How do you grip a surface made mostly of β-strands, where greasy side chains lie among polar and charged ones? A binder has to cover the hydrocarbon while leaving the polar groups a partner, or access to water. That is the problem posed by our target, a DUF503 domain-containing protein from Planctomycetota.

Here is the target: MIALGVSIGVHPWFANVAARPRWASMVIGVLQVELGIDGARSLKDKRRVVSSLKDRLHRHHQVSVAEVGSQDDCQVAIIGIVLASSDVSHCQSVLDRILVRIRDLRGCALNDQTTEILTGR

And here is our starting minibinder, which meets it with two helices: QVDEMLDAIEKKFIKYFLKKVLKRNGGGGSVDDIEKAVKKQVKKAFEKGKDDIKKRIENVMNNQ

Here is the predicted structure of the unmutated complex.
């Protein structure tokens, strides 16, 4: 049985982000992209493209995908992609492969991207 | 612990979306009002995806 006091000293994520505890090998990859969808003429068209992207990414990767916010322009989508991994190299590899998939999509353009990796070390 | 990581991810989403909204609006107007609207939208979208992100984090932690 794990005592609560031991959990406080070893496990608090917020305390360990600054100190990089040795037991935490977990990393969180955060990829955010702006997509231009030139062919979309309605919010329904944008929703279809975003849903197709989500399905494709979920099929090939263990990631969470969401449209981060709603913009009035049906030709622009802001997408957040999150993955958890125990390996920085694996995390970066998956994010890179996702970017390749996005660049290869027909009907949308990658206008901007930001990648960040959050570590517990 | 997991909740704090979720908060950090949410803050990254807010920062990015805010940047995009401000760029489209020419950077003018009430930044405070725009920021409040951005936070509201991101929080709503994040709430829908929070459980999935949490499960993925827990899965990695359990497999260590």
């Amino acid at each position: 049985m794990i005592a609560l006091g031991v959990s406080i000293g070893v496990h608090p994520w917020f305390a360990n982000v600054a100190a990089r505890p040795r037991w935490a090998s977990m990393v969180i990859g955060v990829l955010q992209v702006e997509l231009g969808i030139d062919g979309a003429r309605s919010l329904k068209d944008k929703r279809r493209v975003v849903s197709s992207l989500k399905d494709r990414l979920h099929r090939h990767h263990q990631v969470s995908v969401a449209e981060v916010g709603s913009q009035d322009d049906c030709q622009v989508a802001i997408i957040g992609i999150v993955l958890a991994s125990s390996d920085v190299s694996h995390c970066q590899s998956v994010l890179d492969r996702i970017l390749v998939r996005i660049r290869d999509l027909r009907g949308c353009a990658l206008n901007d991207q930001t990648t960040e990796i959050l570590t517990g070390r | 612990q997991v909740d704090e990581m979720l908060d950090a991810i949410e803050k990254k989403f807010i920062k990015y979306f805010l940047k995009k909204v401000l760029k489209r609006n020419g950077g003018g107007g009430s930044v405070d009002d725009i920021e409040k609207a951005v936070k509201k939208q991101v929080k709503k979208a994040f709430e829908k995806g929070k459980d999935d992100i949490k499960k993925r984090i827990e899965n990695v932690m359990n497999n260590q």

Every structure and outcome here is a computational prediction, and none comes from an assay. A script chooses the mutations, and each variant is compared with the template, the best design so far. Mutated residues belong to the binder, and the partners they touch belong to the target.

We begin with I53V. In the second helix, Ile53 rests against Val82. The variant's complex is likely looser than the template's. No reliable pose emerges, but valine is a carbon shorter and may leave a gap.

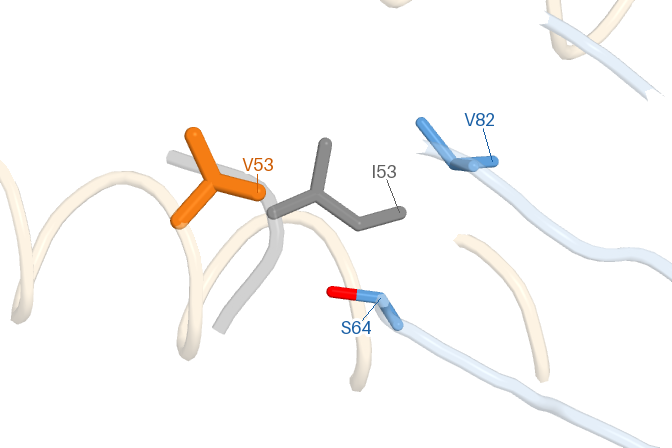
I53V overlaid on the template's pose near target Ser64 and Val82, with the old side chain gray, the new one orange and target residues blue. Each close-up shows one of several predicted models, with close polar atoms joined by dashes; the text counts only contacts that most of the models share.

Now V42I, where Val42 only grazes Val68. We annotate this one as strongly affinity-reducing in the prediction. The model cannot place the variant with confidence, and so faint an original contact does not explain the loss.

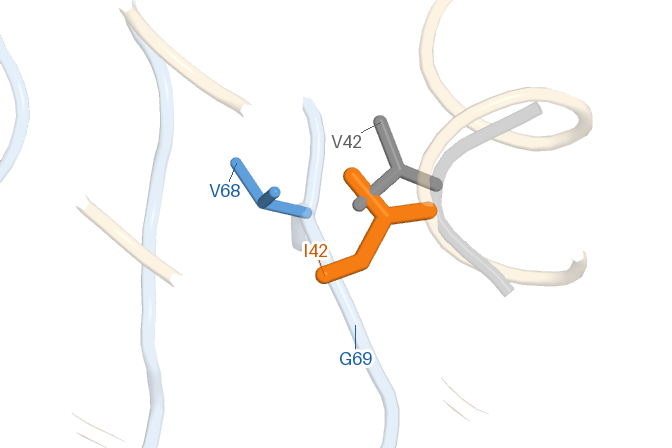
V42I overlaid on the template's pose, with target Val68 and Gly69.

Take I57M. Ile57 lies against Met26 and Ile28. This variant is predicted to be a weaker binder, with no dependable pose. Perhaps flexible methionine fills that space less well than branched isoleucine.

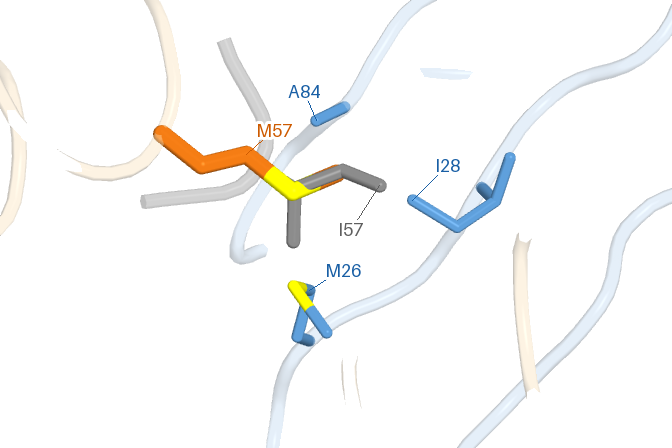
I57M overlaid on the template's pose, with target Met26, Ile28 and Ala84.

M5K approaches the same patch from the first helix, where Met5 also touches Met26 and Ile28. The complex is likely much looser. Its geometry is uncertain, but a charge against hydrophobic side chains would plausibly be costly.

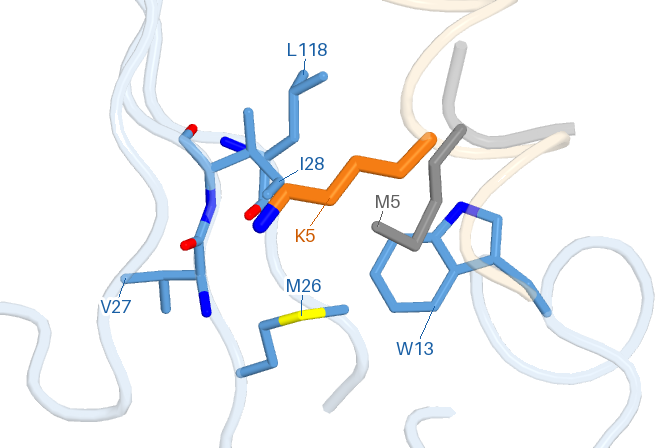
M5K overlaid on the template's pose, with target Trp13, Met26, Val27, Ile28 and Leu118.

R24Y and V60N arrive together. Arg24 forms a salt bridge with Asp73 and touches Val76, while Val60 sits against Met26, Ala84, Ser85 and Ser86. The pair is predicted to reduce affinity sharply, and gives no trustworthy pose. Either the lost charge or the newly polar position 60 could be responsible.

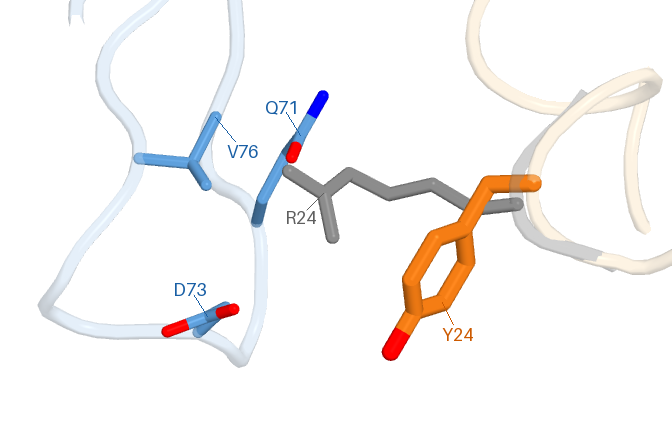
R24Y overlaid on the template's pose, with target Gln71, Asp73 and Val76.

Consider F17I. In the first helix, Phe17 touches Gly69, Gln71 and Ile78. The variant is a stronger predicted binder and becomes the template. Ile17 keeps Ile78 and trades the other partners for Val68, a hydrophobic match that may explain the gain. Elsewhere, the binder's Phe13, Tyr16 and Ile57 lose touch with Val82, Val33 and Met26, respectively.

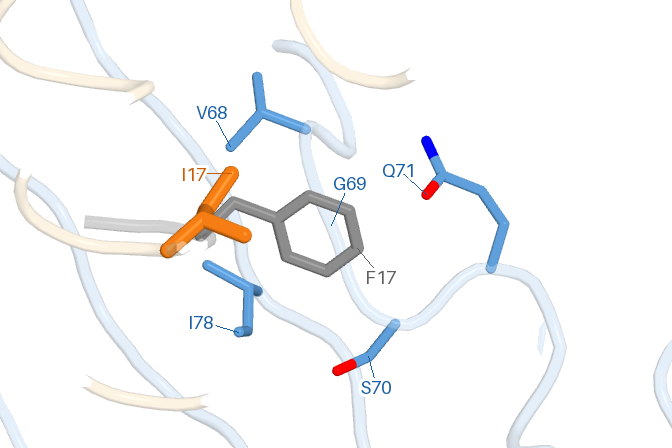
F17I, with target Val68, Gly69, Ser70, Gln71 and Ile78.

Next we combine I53V with N59Y. Ile53 contacts Val82, and Asn59 has no steady partner. The complex is likely far looser, and the pose is unresolved. I53V hurt the earlier template by itself, so it may contribute, but we cannot isolate the tyrosine's share.

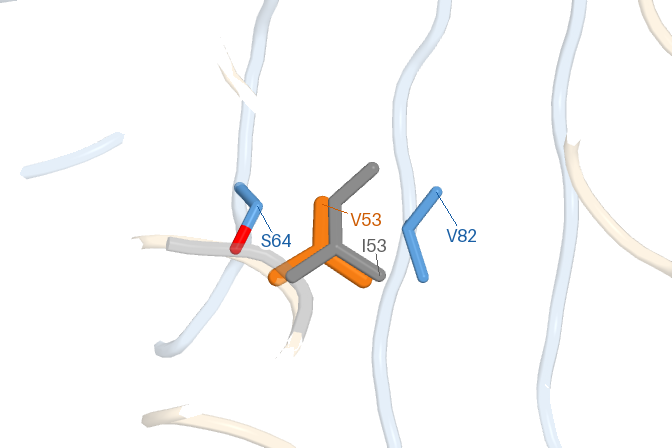
I53V, with target Ser64 and Val82.

What about A45Y? Ala45, in the second helix, just brushes Glu67, Val68 and Gln71. Its predicted annotation is strongly affinity-reducing. Yet Tyr45 hydrogen-bonds to the backbone of Val65 and lies on Ala66, and the binder's Phe13 and Ile57 recover their lost contacts. Meanwhile, binder Lys12 loses its backbone hydrogen bond to Gln32, and binder Met61 leaves Trp23. The bulky ring may shift the whole binder, so added contacts need not mean a better fit.

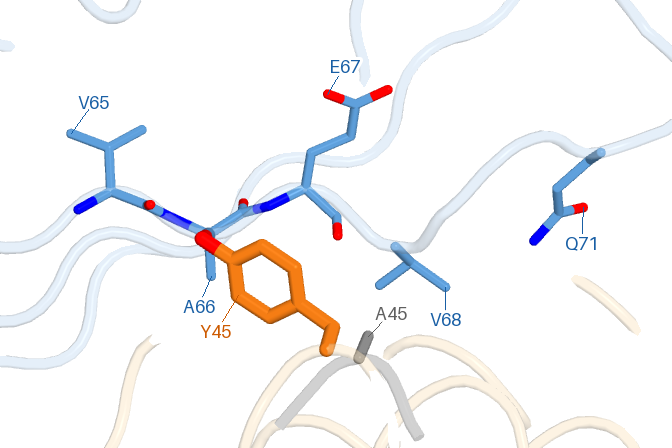
A45Y, with target Val65, Ala66, Glu67, Val68 and Gln71.

I53Q replaces the isoleucine resting on Val82 with an amide. We expect a much weaker binder. There is no credible pose to inspect, but glutamine may give up water there without finding a hydrogen-bond partner.

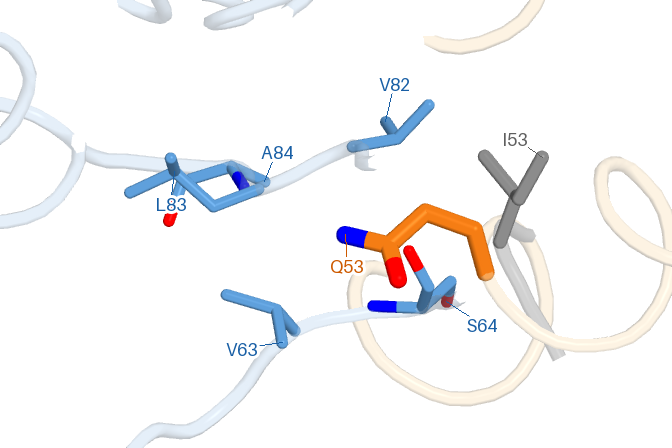
I53Q overlaid on the template's pose, with target Val63, Ser64, Val82, Leu83 and Ala84.

Now Y16F with I17M. Tyr16 touches Gln32, Ile78 and Thr114 and hydrogen-bonds to Asp112, while Ile17 touches Val68 and Ile78. This complex is likely far tighter, and both mutations enter the template. Phe16 gives up the hydrogen bond but still lies against all those residues, adding Val33. Met17 contacts Gly69 and Ile78. Binder Phe13 regains Val82, and the target's Trp23 meets binder Glu4 and Ala8 instead of Met61. The first helix may settle more snugly, though neither mutation can claim the credit alone.

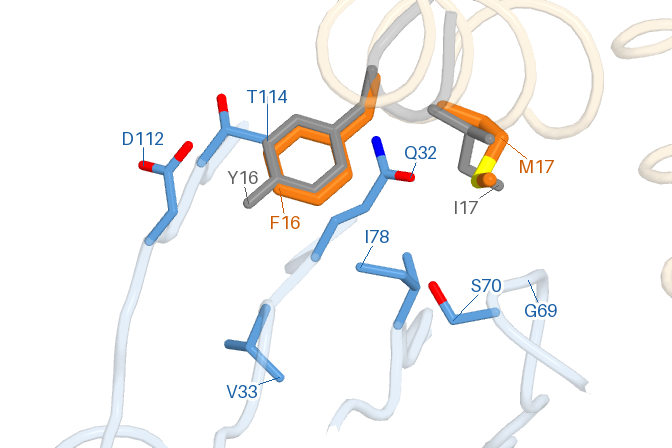
Y16F and I17M, with target Gln32, Val33, Gly69, Ser70, Ile78, Asp112 and Thr114.

Turn to G49V. Gly49, in the second helix, makes no lasting target contact. The mutation is predicted to enhance affinity, and we carry it forward. Val49 reaches Ser64 and Ala66, probably filling empty space, and replacing glycine may also steady the helix. Binder Arg56 gains a hydrogen bond to Gln62 while losing its packing against Ser64, and binder Val60 picks up Ser86.

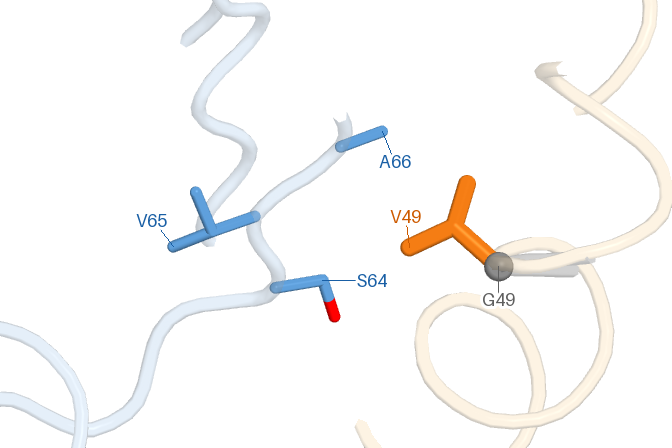
G49V, with target Ser64, Val65 and Ala66.

With M61L, we change a methionine that leans on Met26. The variant is predicted to bind about equally well, so the template stays. Leu61 keeps the contact, suggesting that either hydrophobic side chain will serve.

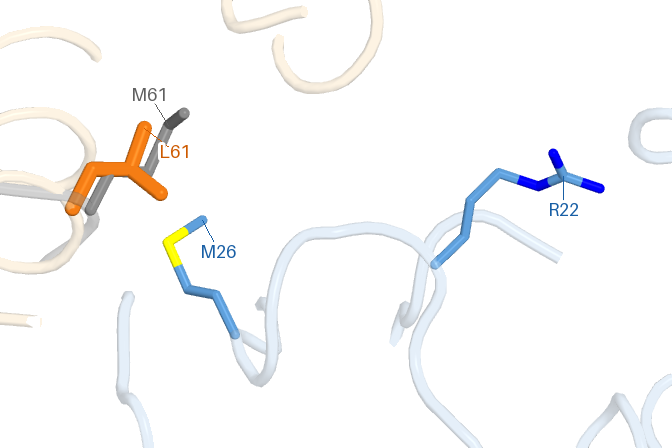
M61L, with target Arg22 and Met26.

Here are M17Y and K20N together. Met17 touches Gly69 and Ile78, and Lys20 forms salt bridges with Glu34 and Asp112. The complex is likely about as tight as the template's, which we keep. Tyr17 retains both partners and adds Ser70, hydrogen-bonding to its backbone. Asn20 touches Ile78 and hydrogen-bonds to Glu34, but the salt bridges are gone. Gains and losses may cancel, or both changes may simply be tolerated.

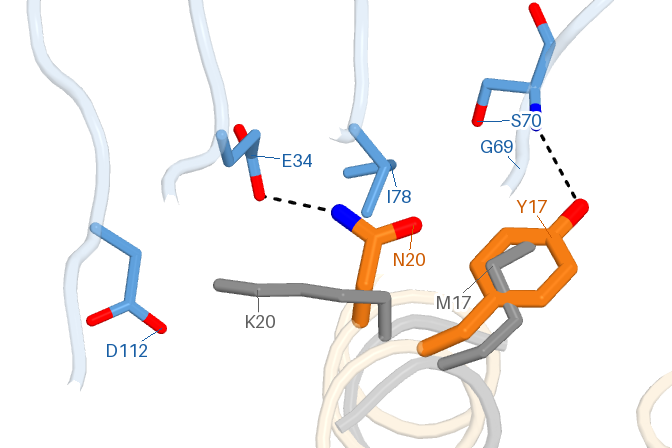
M17Y and K20N, with target Glu34, Gly69, Ser70, Ile78 and Asp112.

I53Y puts an aromatic ring where isoleucine meets Val82. The prediction marks it as strongly affinity-reducing, without a convincing pose. Since smaller, polar and larger replacements all fare worse, this spot probably depends on both isoleucine's shape and its hydrophobicity.

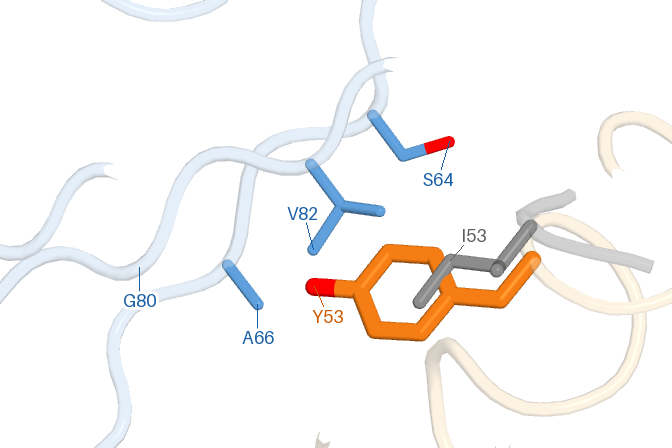
I53Y overlaid on the template's pose, with target Ser64, Ala66, Gly80 and Val82.

Now Q41I. In this template, Gln41 skims Val68, Gly69, Ser70 and Gln71. The variant is an equally effective binder in the model, and we leave it behind. Ile41 settles on Gly69, binder Met17 reaches Val68, and binder Arg24 pairs with Glu34. These contacts may be too peripheral to matter.

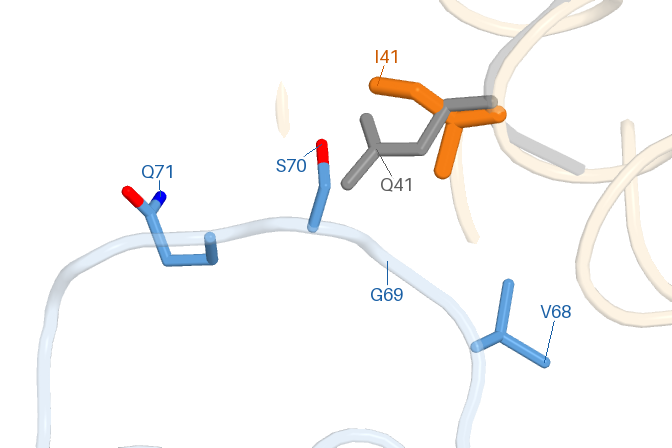
Q41I, with target Val68, Gly69, Ser70 and Gln71.

Then A8Q, in the first helix, where Ala8 hardly reaches Leu118. The complex is likely little different, and the template stands. Gln8 lies against Trp23, apparently for no net benefit.

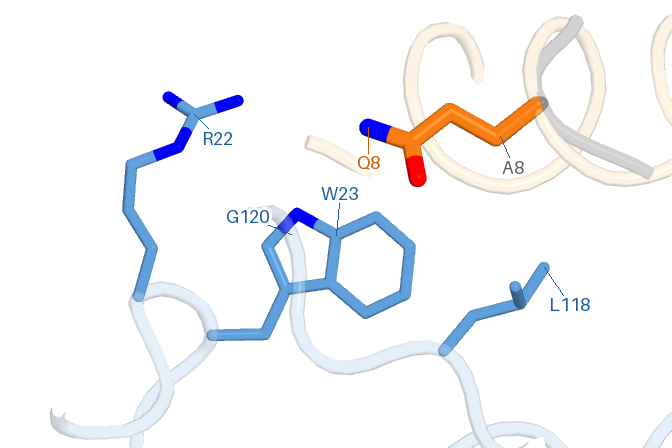
A8Q, with target Arg22, Trp23, Leu118 and Gly120.

Our best design therefore carries Y16F, F17M (by way of isoleucine) and G49V. It is predicted to bind far better than the start, with a confidently modelled interface.

Here is its sequence: QVDEMLDAIEKKFIKFMLKKVLKRNGGGGSVDDIEKAVKKQVKKAFEKVKDDIKKRIENVMNNQ

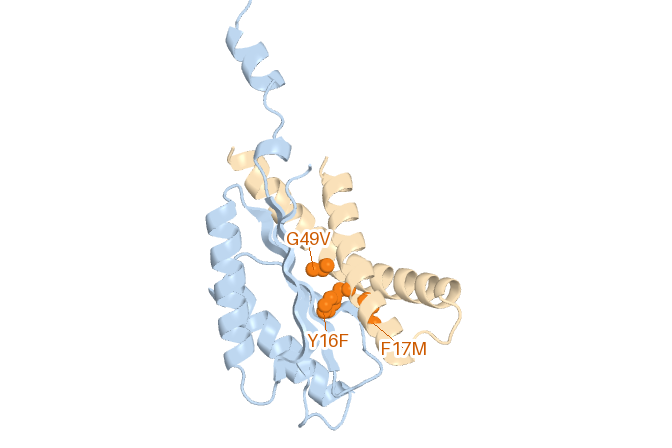
The final complex, with the target pale blue, the binder pale orange and side chains that differ from the start as orange spheres.

So what does this target want? The predictions favor a fitted hydrophobic center: binder Met5 and Ile57 around the target's Met26, and binder Ile53 on Val82. The binder's Ile9 and Phe13 cover neighboring strand residues, though neither is varied here, and its Val60 is changed only in a pair. The models also favor binder Phe16 and Met17 together over Ile78, and valine at binder position 49 against Ser64 and Ala66.

Around that center, the modelled binder offers polar partners: Lys12 for Glu116, Lys19 and Lys20 for Asp112, Lys20 also for Glu34, and Asp52 and Arg56 for Ser64. Their individual worth is untested, and Lys20 can go when tyrosine comes in at 17. Binder positions 8, 41 and 61 tolerate the replacements tried.

The predictions argue against a charge at binder position 5, methionine at 57, added bulk at 42 or 45, and valine, glutamine or tyrosine at 53. They favor preserving the snug hydrophobic contacts and adding a modest side chain where there is room for one.